Designing an antibody Fv against a fungal stress-response A/B barrel protein

The target is a stress-response A/B barrel domain-containing protein from the fungal order Mycosphaerellales. The site on it combines a helical stretch rich in charged residues, the loop that follows, and a few nearby strand and loop residues.

Target sequence: MPIQRSTCFKLKSPEDAQNMIDAYKTVEQTQQRVSVPLQRAETDSRTYTESEHSTQDGKPYILSVRAHRTLDDPRSQGYNFIANTTFANMEDVKYYDEHCEAHQKLKVFAKDKVAGPPLVLHVET

Starting Fv: VH: QVQLVQSGAEVKKPGSSVKVSCKASGYNFKTYAIHWVRQAPGQGLEWMGEIYALKGKGDYNQRFKGRVTITADESTSTAYMELSSLRSEDTAVYYCARELSSWSWAIGIWGQGTLVTVSS VL: DIVMTQTPLSLSVTPGQPASISCRSSQSLDFGNDNSQLHWYLQKPGQSPQLLIYEGSNRASGVPDRFSGSGSGTDFTLKISRVEAEDVGVYYCMQSLEDPYTFGQGTKLEIK

The two are predicted to dock like this:
Amino acid sequence: MPIQRSTCFKLKSPEDAQNMIDAYKTVEQTQQRVSVPLQRAETDSRTYTESEHSTQDGKPYILSVRAHRTLDDPRSQGYNFIANTTFANMEDVKYYDEHCEAHQKLKVFAKDKVAGPPLVLHVET
Amino acid sequence: QVQLVQSGAEVKKPGSSVKVSCKASGYNFKTYAIHWVRQAPGQGLEWMGEIYALKGKGDYNQRFKGRVTITADESTSTAYMELSSLRSEDTAVYYCARELSSWSWAIGIWGQGTLVTVSS
Amino acid sequence: DIVMTQTPLSLSVTPGQPASISCRSSQSLDFGNDNSQLHWYLQKPGQSPQLLIYEGSNRASGVPDRFSGSGSGTDFTLKISRVEAEDVGVYYCMQSLEDPYTFGQGTKLEIK
């Protein structure tokens, strides 16, 4: 079942909303999932080998990316920006958080624009 | 699973430099920041700076401005901290540590520490 | 820089009794919604620091439930409901709201 993720930010400056929208467009355009090398259990004495799994170029895996500034509402608790991303499953969500270079570049770009870590919510649809 | 293994203890003379390595395993090195924290004998903890591998350059505590360089080598999953113009008060255990999780600003897993002794 | 002040600096506790450590910051660490950028670490003798509590009140993986964190704004508390022998060490609070990250001076916990 698809997973929808809402990532809610408190932007330090409302003027940064457009820069954040553009950054999420870059995520949409450049996101890809590459084959992950076969992983051995961490209790196993063997190590990763790259020769076992590098078989092809990465491919897109995020089903949709939407990012918007929010409308004013006194109940928003300071959150003023939201990104909505849709994934096929939780494995792709884990990849987004743990391996995705497009996402990592977004995090580096955003760090000085946000007042702290985002609120992250996942739902199954 | 996640491990940070640091280089061995070093003895240095005043005025020299030291470069401590921190080899990461058990996770994707590119997606988590590495922090450097030091602890002088009998003293508390002092944050030195951090690096995200994809950024290429570290962000530093101003206290060390001009003396610390933090780098990362993605091909070996290794972070480095170099401290120059060493003085006796730089004698400390130097730790590398990984941020706790994606979008977390807490420091999570720590390396074993590297004692650097600066003898006058 | 945000200054972190711990009290007490030293604590001697009879096993089985509670302990409480205070951390005060020079400015608010609130991030809304209970996610203060305040964390607690324990450094046992001869070991690296280890994360106990992150973002004010969340226990790190593997941390016993006798450890709890609370507080907001500039005032935070780490509580140990029943101190055990393995709890000996130095406790540090740390803020991650602004660079540079800063630690409290540490609180040494000993068994009486």
């Amino acid at each position: 079942m698809p997973i929808q993720r809402s990532t809610c930010f408190k932007l330090k400056s409302p003027e940064d909303a457009q820069n954040m929208i553009d950054a999420y467009k870059t995520v949409e355009q450049t996101q890809q999932r590459v084959s992950v090398p076969l992983q051995r259990a961490e209790t196993d004495s063997r190590t990763y080998t790259e020769s076992e799994h590098s078989t092809q170029d990465g491919k897109p895996y995020i089903l949709s990316v939407r990012a918007h500034r929010t409308l004013d509402d006194p109940r928003s608790q300071g959150y003023n920006f939201i990104a909505n991303t849709t994934f096929a499953n939780m494995e792709d969500v884990k990849y987004y958080d743990e391996h995705c270079e497009a996402h990592q570049k977004l995090k580096v770009f955003a760090k000085d624009k946000v007042a702290g870590p985002p609120l992250v919510l996942h739902v199954e649809t | 699973q996640v491990q940070l293994v640091q280089s061995g203890a070093e003895v240095k003379k005043p005025g020299s430099s030291v470069k401590v390595s921190c080899k990461a395993s058990g996770y994707n090195f590119k997606t988590y920041a590495i922090h450097w924290v030091r602890q002088a004998p009998g003293q508390g903890l002092e944050w030195m700076g951090e690096i995200y591998a994809l950024k290429g350059k570290g962000d530093y505590n101003q206290r060390f401005k001009g003396r610390v360089t933090i780098t990362a080598d993605e091909s070996t999953s290794t972070a480095y901290m170099e401290l120059s113009s060493l003085r006796s008060e730089d004698t400390a255990v130097y730790y590398c540590a990984r941020e706790l999780s994606s979008w977390s600003w807490a420091i999570g897993i720590w390396g074993q520490g590297t004692l650097v002794t600066v003898s006058s | 820089d945000i200054v972190m002040t711990q009290t007490p600096l030293s604590l001697s506790v009879t096993p089985g009794q509670p302990a409480s450590i205070s951390c005060r910051s020079s400015q608010s660490l609130d991030f809304g919604n209970d996610n203060s950028q305040l964390h607690w670490y324990l450094q046992k003798p001869g070991q690296s620091p280890q994360l106990l509590i992150y973002e004010g009140s969340n226990r790190a993986s593997g941390v016993p439930d006798r450890f709890s964190g609370s507080g907001s704004g500039t005032d935070f508390t780490l509580k140990i409901s029943r101190v055990e022998a393995e709890d000996v060490g130095v406790y540090y609070c740390m803020q991650s709201l602004e660079d540079p990250y800063t630690f409290g001076q540490g609180t040494k916990l000993e068994i009486k």

Binder residues are marked VH or VL, and numbering runs sequentially along each chain shown. The structures and outcomes here are all computed predictions, and none has been checked by experiment. Each variant is made from the best design so far, called the reference, and compared with it.

1. Q: VH W103, in CDR-H3, rests against target F9, K107, A110 and P118 and hydrogen-bonds to target H103. Were the binder to carry VH W103T, how would it fare against the target?

A: Likely far worse than the reference. The variant cannot be placed on the target with confidence, so there are no new contacts to interpret. Threonine is probably too small to span the strand, helix and loop residues that the indole ring reaches.

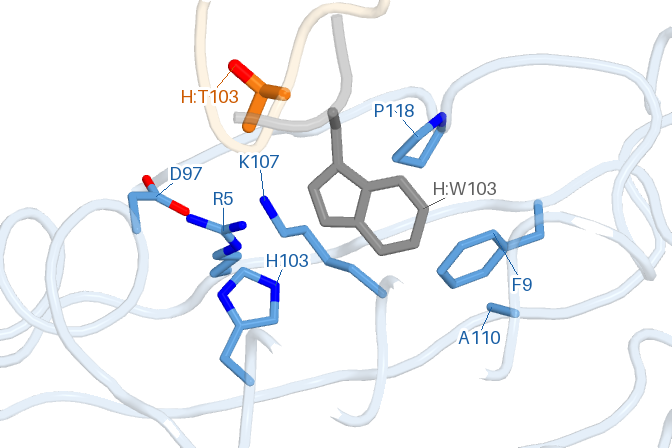
VH W103T beside target F9, H103, K107 and P118, with the old side chain in gray, the new one in orange and target residues in blue. Each close-up shows one of several predicted models, with close polar atoms joined by dashes; the text goes by what most predictions agree on, which may be fewer bonds.

2. Q: Glutamine is longer than threonine and, like tryptophan, has a side-chain NH. Does VH W103Q, at the same spot by target F9 and H103, sacrifice binding strength?

A: Yes, a great deal of predicted strength is lost. Again no reliable arrangement of the complex emerges. A hydrogen-bond donor alone apparently cannot stand in for a broad, rigid ring.

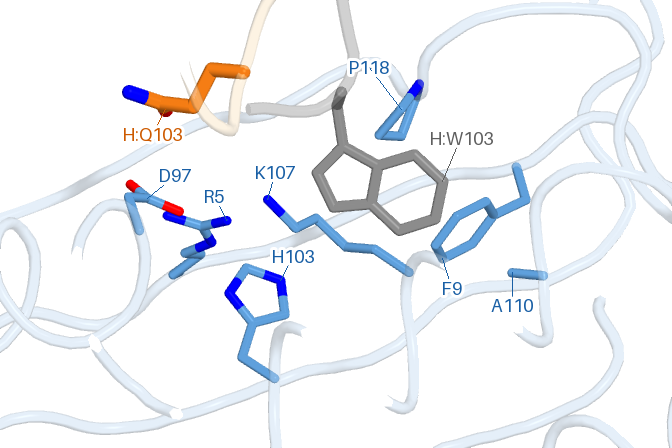
VH W103Q with target F9, H103, K107, A110 and P118.

3. Q: VH N28, in CDR-H1, lies against target H99 and hydrogen-bonds to it. What does VH N28R do to the strength of the complex?

A: It is predicted to weaken it. Arginine still touches target H99, but its hydrogen bond goes to that residue's backbone. Elsewhere, the VH T31 backbone gains a bond to target Q104, while VH K55 leaves target V108 and VL F31 leaves target P117. Accommodating the longer side chain may disturb the fit further along the interface.

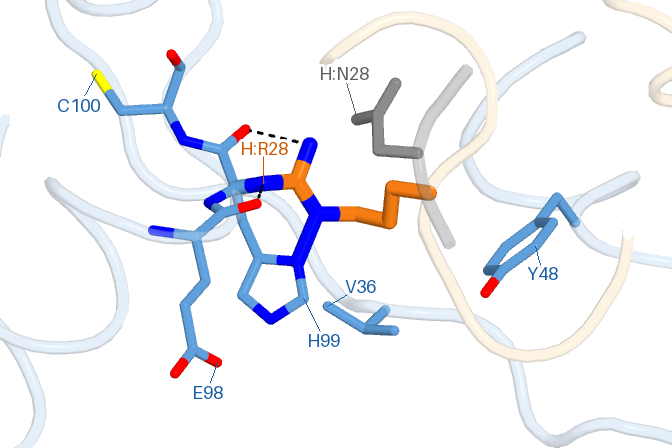
VH N28R with target E98, H99 and C100.

4. Q: VH A106, in CDR-H3, has no lasting contact with the target. How would a binder carrying VH A106I compare with the reference?

A: Likely on par with it, and the substitution is not kept. Isoleucine does not engage the target either, and a hydrogen bond from VL N33 to target Q77 disappears at no evident cost. The added nonpolar surface presumably has nothing on the target to cover.

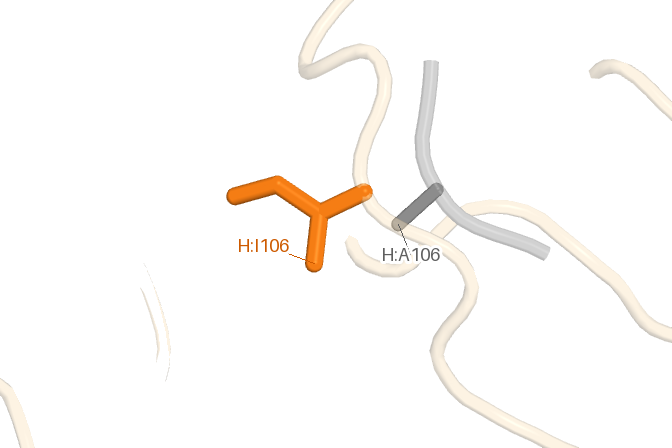
VH A106I, with no target residue near enough to be drawn.

5. Q: VH G26, in CDR-H1, also makes no persistent target contact. Does VH G26N give up binding strength?

A: Yes, predicted strength drops. Asparagine finds no partner on the target, and the contacts do not explain the loss. One possibility is that the loop needs a backbone conformation that glycine adopts most easily.

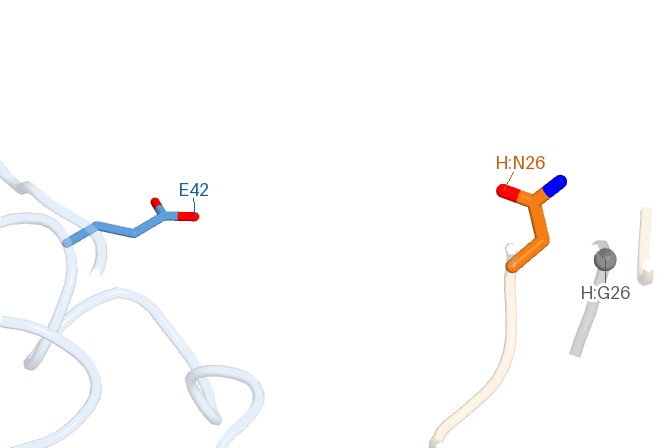
VH G26N with target E42.

6. Q: Alanine leaves only a methyl group where VH W103 meets target F9, H103, K107, A110 and P118. What does VH W103A do to the strength of the complex?

A: It is expected to weaken it greatly. No dependable binding geometry is found. Since alanine adds neither bulk nor charge, the likely cause is the loss of the indole's packing and hydrogen bond.

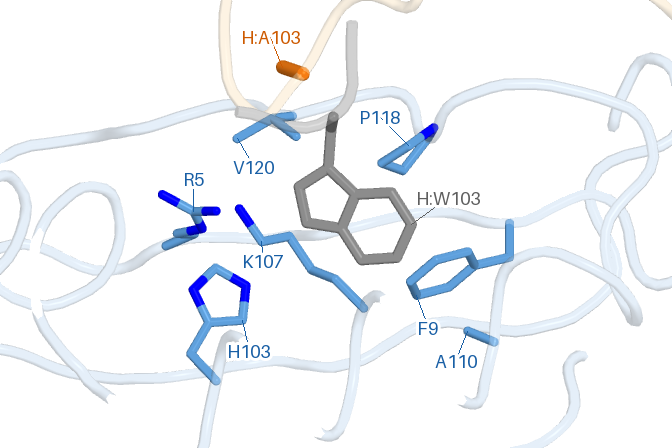
VH W103A with target F9, H103, K107, A110 and P118.

7. Q: VL F31, in CDR-L1, lays its ring along target A115, G116 and P117, while its backbone hydrogen-bonds to target K10. Were the binder to carry VL F31L, how would it fare?

A: Likely far better, and this variant becomes the reference. Leucine keeps the backbone bond to target K10 but packs only against G116. A smaller footprint does not itself explain the gain. This target loop offers mostly backbone and small side chains, and a compact aliphatic group may settle against it more easily than a rigid aromatic ring.

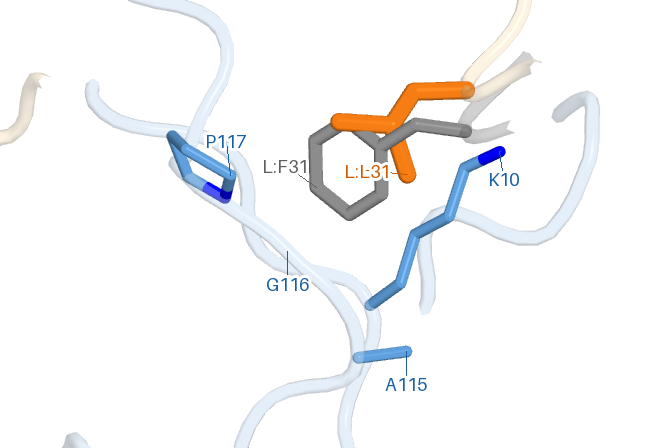
VL F31L with target K10, A115, G116 and P117.

8. Q: VL N35, further along CDR-L1, has no stable contact with the target. Does VL N35R sacrifice binding strength?

A: No, predicted strength improves, and the reference now carries VL F31L + VL N35R. Arginine lies against target P117 and hydrogen-bonds to the backbone of target P118, and VL Y101 gains a hydrogen bond to target K111. Reach probably matters here: arginine's long stem can cover a proline ring while its tip donates to a carbonyl oxygen.

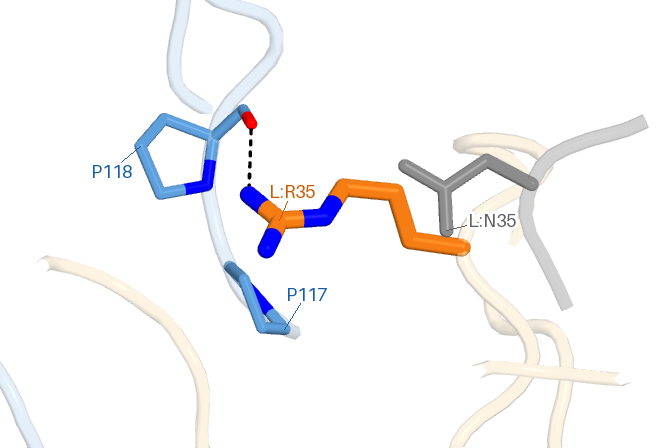
VL N35R with target P117 and P118.

9. Q: In this reference, VH T31 of CDR-H1 hydrogen-bonds to the backbone of target E98 and sits against target H99 and Q104. What does VH T31A do to the strength of the complex?

A: It weakens the modelled complex. Alanine only grazes target E98, Q104 and K107. VH L54 also loses contact with target E101, although VH N28 gains a bond to the backbone of target H99. Threonine probably suits this helical surface because it supplies both a hydroxyl for the backbone and a methyl for packing.

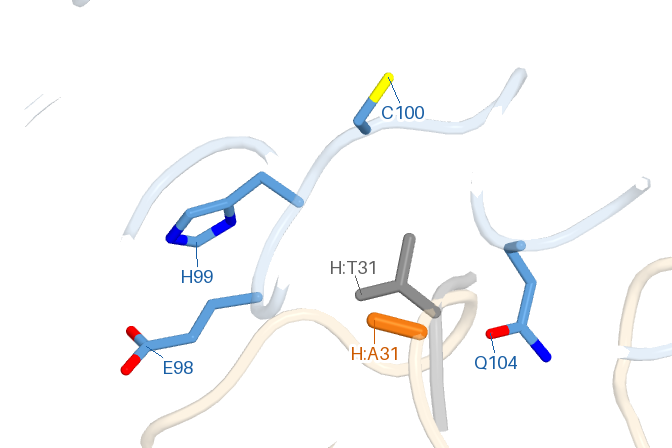
VH T31A with target E98, H99, C100 and Q104.

10. Q: Threonine puts a branched side chain at VH G26, which has no regular partner on the target. How would a binder with VH G26T fare relative to the reference?

A: Likely far worse. The binder shifts on the target, with the VH T26 backbone bonding to target R40 and VH L54 meeting target K105. Meanwhile VH N28 and VH T31 stop packing against target H99, and VH T31 loses its bond to the target E98 backbone. As with asparagine, replacing glycine may reshape CDR-H1, here enough to dislodge its neighbours.

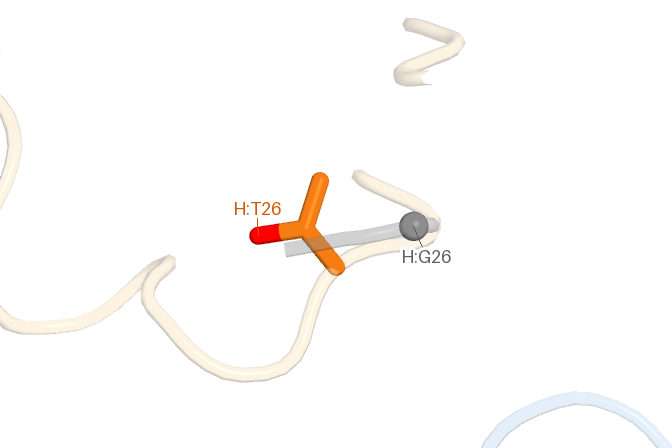
VH G26T, with the old binder laid onto the new pose and no target residue close enough to be drawn.

11. Q: With VL R35 in place, VL L31 touches only target A115. Does VL L31F, a return to the starting residue, cost binding strength?

A: Yes, computed strength falls. Phenylalanine covers target K10, A115, G116 and P117 and makes a backbone hydrogen bond to K10, but VL Y101 loses its bond to target K111. The ring may gain its local contacts at the expense of the wider fit. Leucine is thus favored over phenylalanine both with and without VL R35.

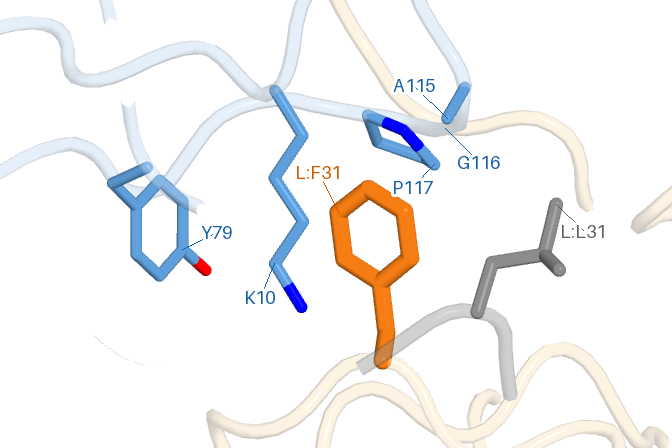
VL L31F with target K10, A115, G116 and P117.

12. Q: VH W105, in CDR-H3, lies across target K111, V114, G116 and P117. What does VH W105R do to the strength of the complex?

A: It is predicted to weaken it. Arginine hydrogen-bonds to the backbones of target V114 and A115 and still touches G116 and P117, and VH W103 picks up target A110. However, the packing against target K111 goes, as do the bonds to that lysine from VH Y52 and VL Y101 and the contact of VH L54 with target E101. The indole may hold the lysine in place for its partners, a job that another positive side chain would do poorly.

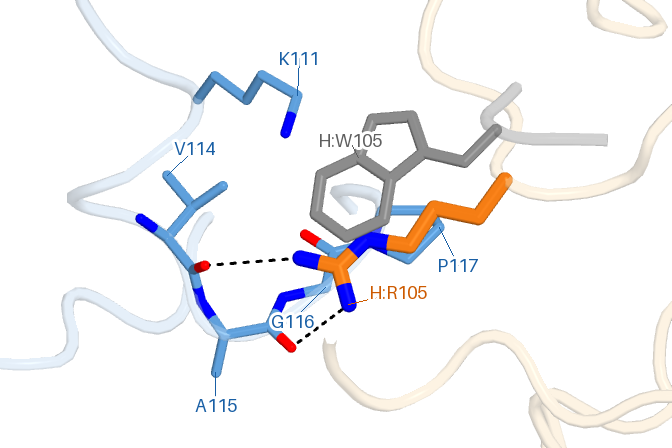
VH W105R with target K111, V114, A115, G116 and P117.

13. Q: VL N33, in CDR-L1, now hydrogen-bonds to the backbone of target P117. Were the binder to carry VL N33F, how would it compare?

A: Likely level with the reference, which stays as it is. Phenylalanine settles against target Q77, Y79 and L119, and its backbone bonds to Q77. The VL L31 backbone gains a bond to target Y79, but VL R35 no longer rests on target P117. The new contacts seem roughly to offset those given up at that proline.

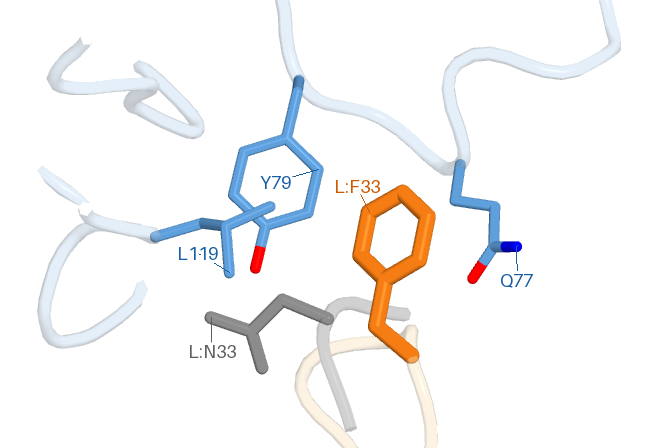
VL N33F with target Q77, Y79 and L119, the old binder laid onto the new pose.

14. Q: Tryptophan brings a double ring and an NH donor to the place where VL L31 touches target A115. Does VL L31W sacrifice binding strength?

A: Yes, and the predicted loss is large. Tryptophan spreads over target K10, A115, G116 and P117, bonding to K10 through its own backbone and to the P117 backbone through its side chain. Across the interface, VH N28 stops packing against target H99. The local contacts do not account for the loss, but the trend from leucine to phenylalanine to tryptophan suggests that aromatic bulk here hinders the seating of the whole Fv.

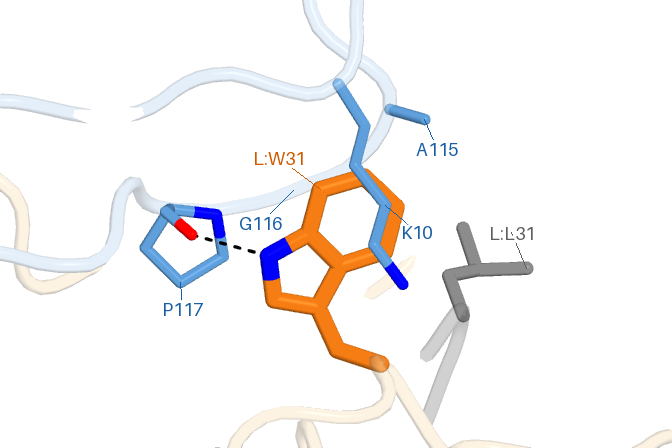
VL L31W with target K10, A115, G116 and P117.

15. Q: In the current reference, VH W103 contacts target F9, K107 and P118 and hydrogen-bonds to target H103. What does VH W103E do to the strength of the complex?

A: It is expected to weaken it severely. The binder moves, and glutamate forms a salt bridge with target R5 and touches V120, but sits near the like charge of target D97. VH S102 gains packing against target K107 while losing its hold on D97, and VH Y52 loses its bond to target K111. Repulsion may add to the damage, though the missing indole is the likelier main cause, since neutral replacements also fare badly.

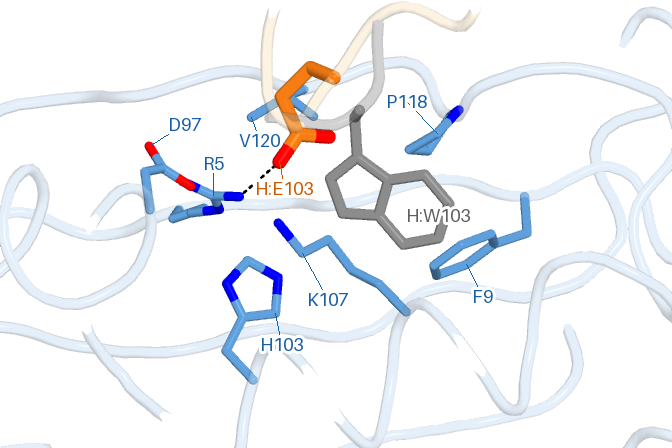
VH W103E with target R5, F9, D97, K107 and V120.

The best design overall is variant 8, carrying VL F31L + VL N35R. It is predicted to bind far better than the starting Fv, and its interface is modelled with confidence.

Final Fv: VH: QVQLVQSGAEVKKPGSSVKVSCKASGYNFKTYAIHWVRQAPGQGLEWMGEIYALKGKGDYNQRFKGRVTITADESTSTAYMELSSLRSEDTAVYYCARELSSWSWAIGIWGQGTLVTVSS VL: DIVMTQTPLSLSVTPGQPASISCRSSQSLDLGNDRSQLHWYLQKPGQSPQLLIYEGSNRASGVPDRFSGSGSGTDFTLKISRVEAEDVGVYYCMQSLEDPYTFGQGTKLEIK

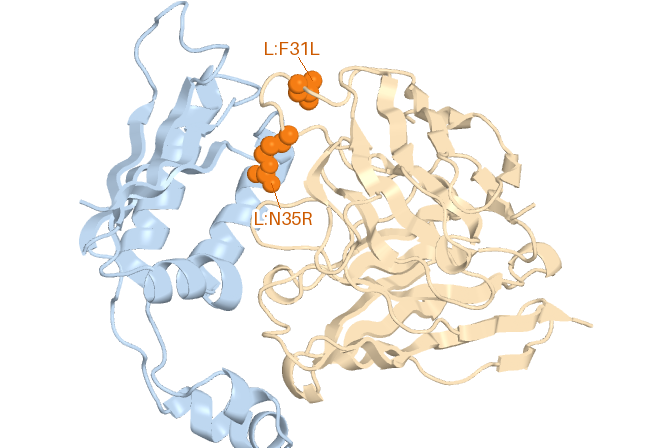
The whole final complex, with the target in pale blue, the binder in pale orange and the side chains changed by VL F31L + VL N35R as orange spheres.

Against this target, the predictions favor an interface built around the CDR-H3 tryptophans. VH W103 fits among target F9, H103, K107 and P118, and none of the small, polar or acidic replacements tried comes close. VH W105 is preferred to arginine beside target K111, which also forms a salt bridge with VH E50 and hydrogen bonds with VH Y52 and VL Y101. In CDR-H1, the predictions favor the short polar side chains of VH N28 and VH T31 near target E98 and H99, along with glycine at VH 26, even though it has no lasting target contact.

Along the target loop from A115 to P118, they favor a compact aliphatic leucine at VL 31 and a long hydrogen-bond donor, arginine, at VL 35. Phenylalanine at VL 33 and isoleucine at VH 106 are tolerated without predicted benefit. The changes to avoid are aromatic bulk at VL 31, arginine at VH 28, trimming VH T31 to alanine, and replacing VH G26 or either CDR-H3 tryptophan. Extra contacts at one position can come with weaker predicted binding, so each substitution is best judged across the whole interface.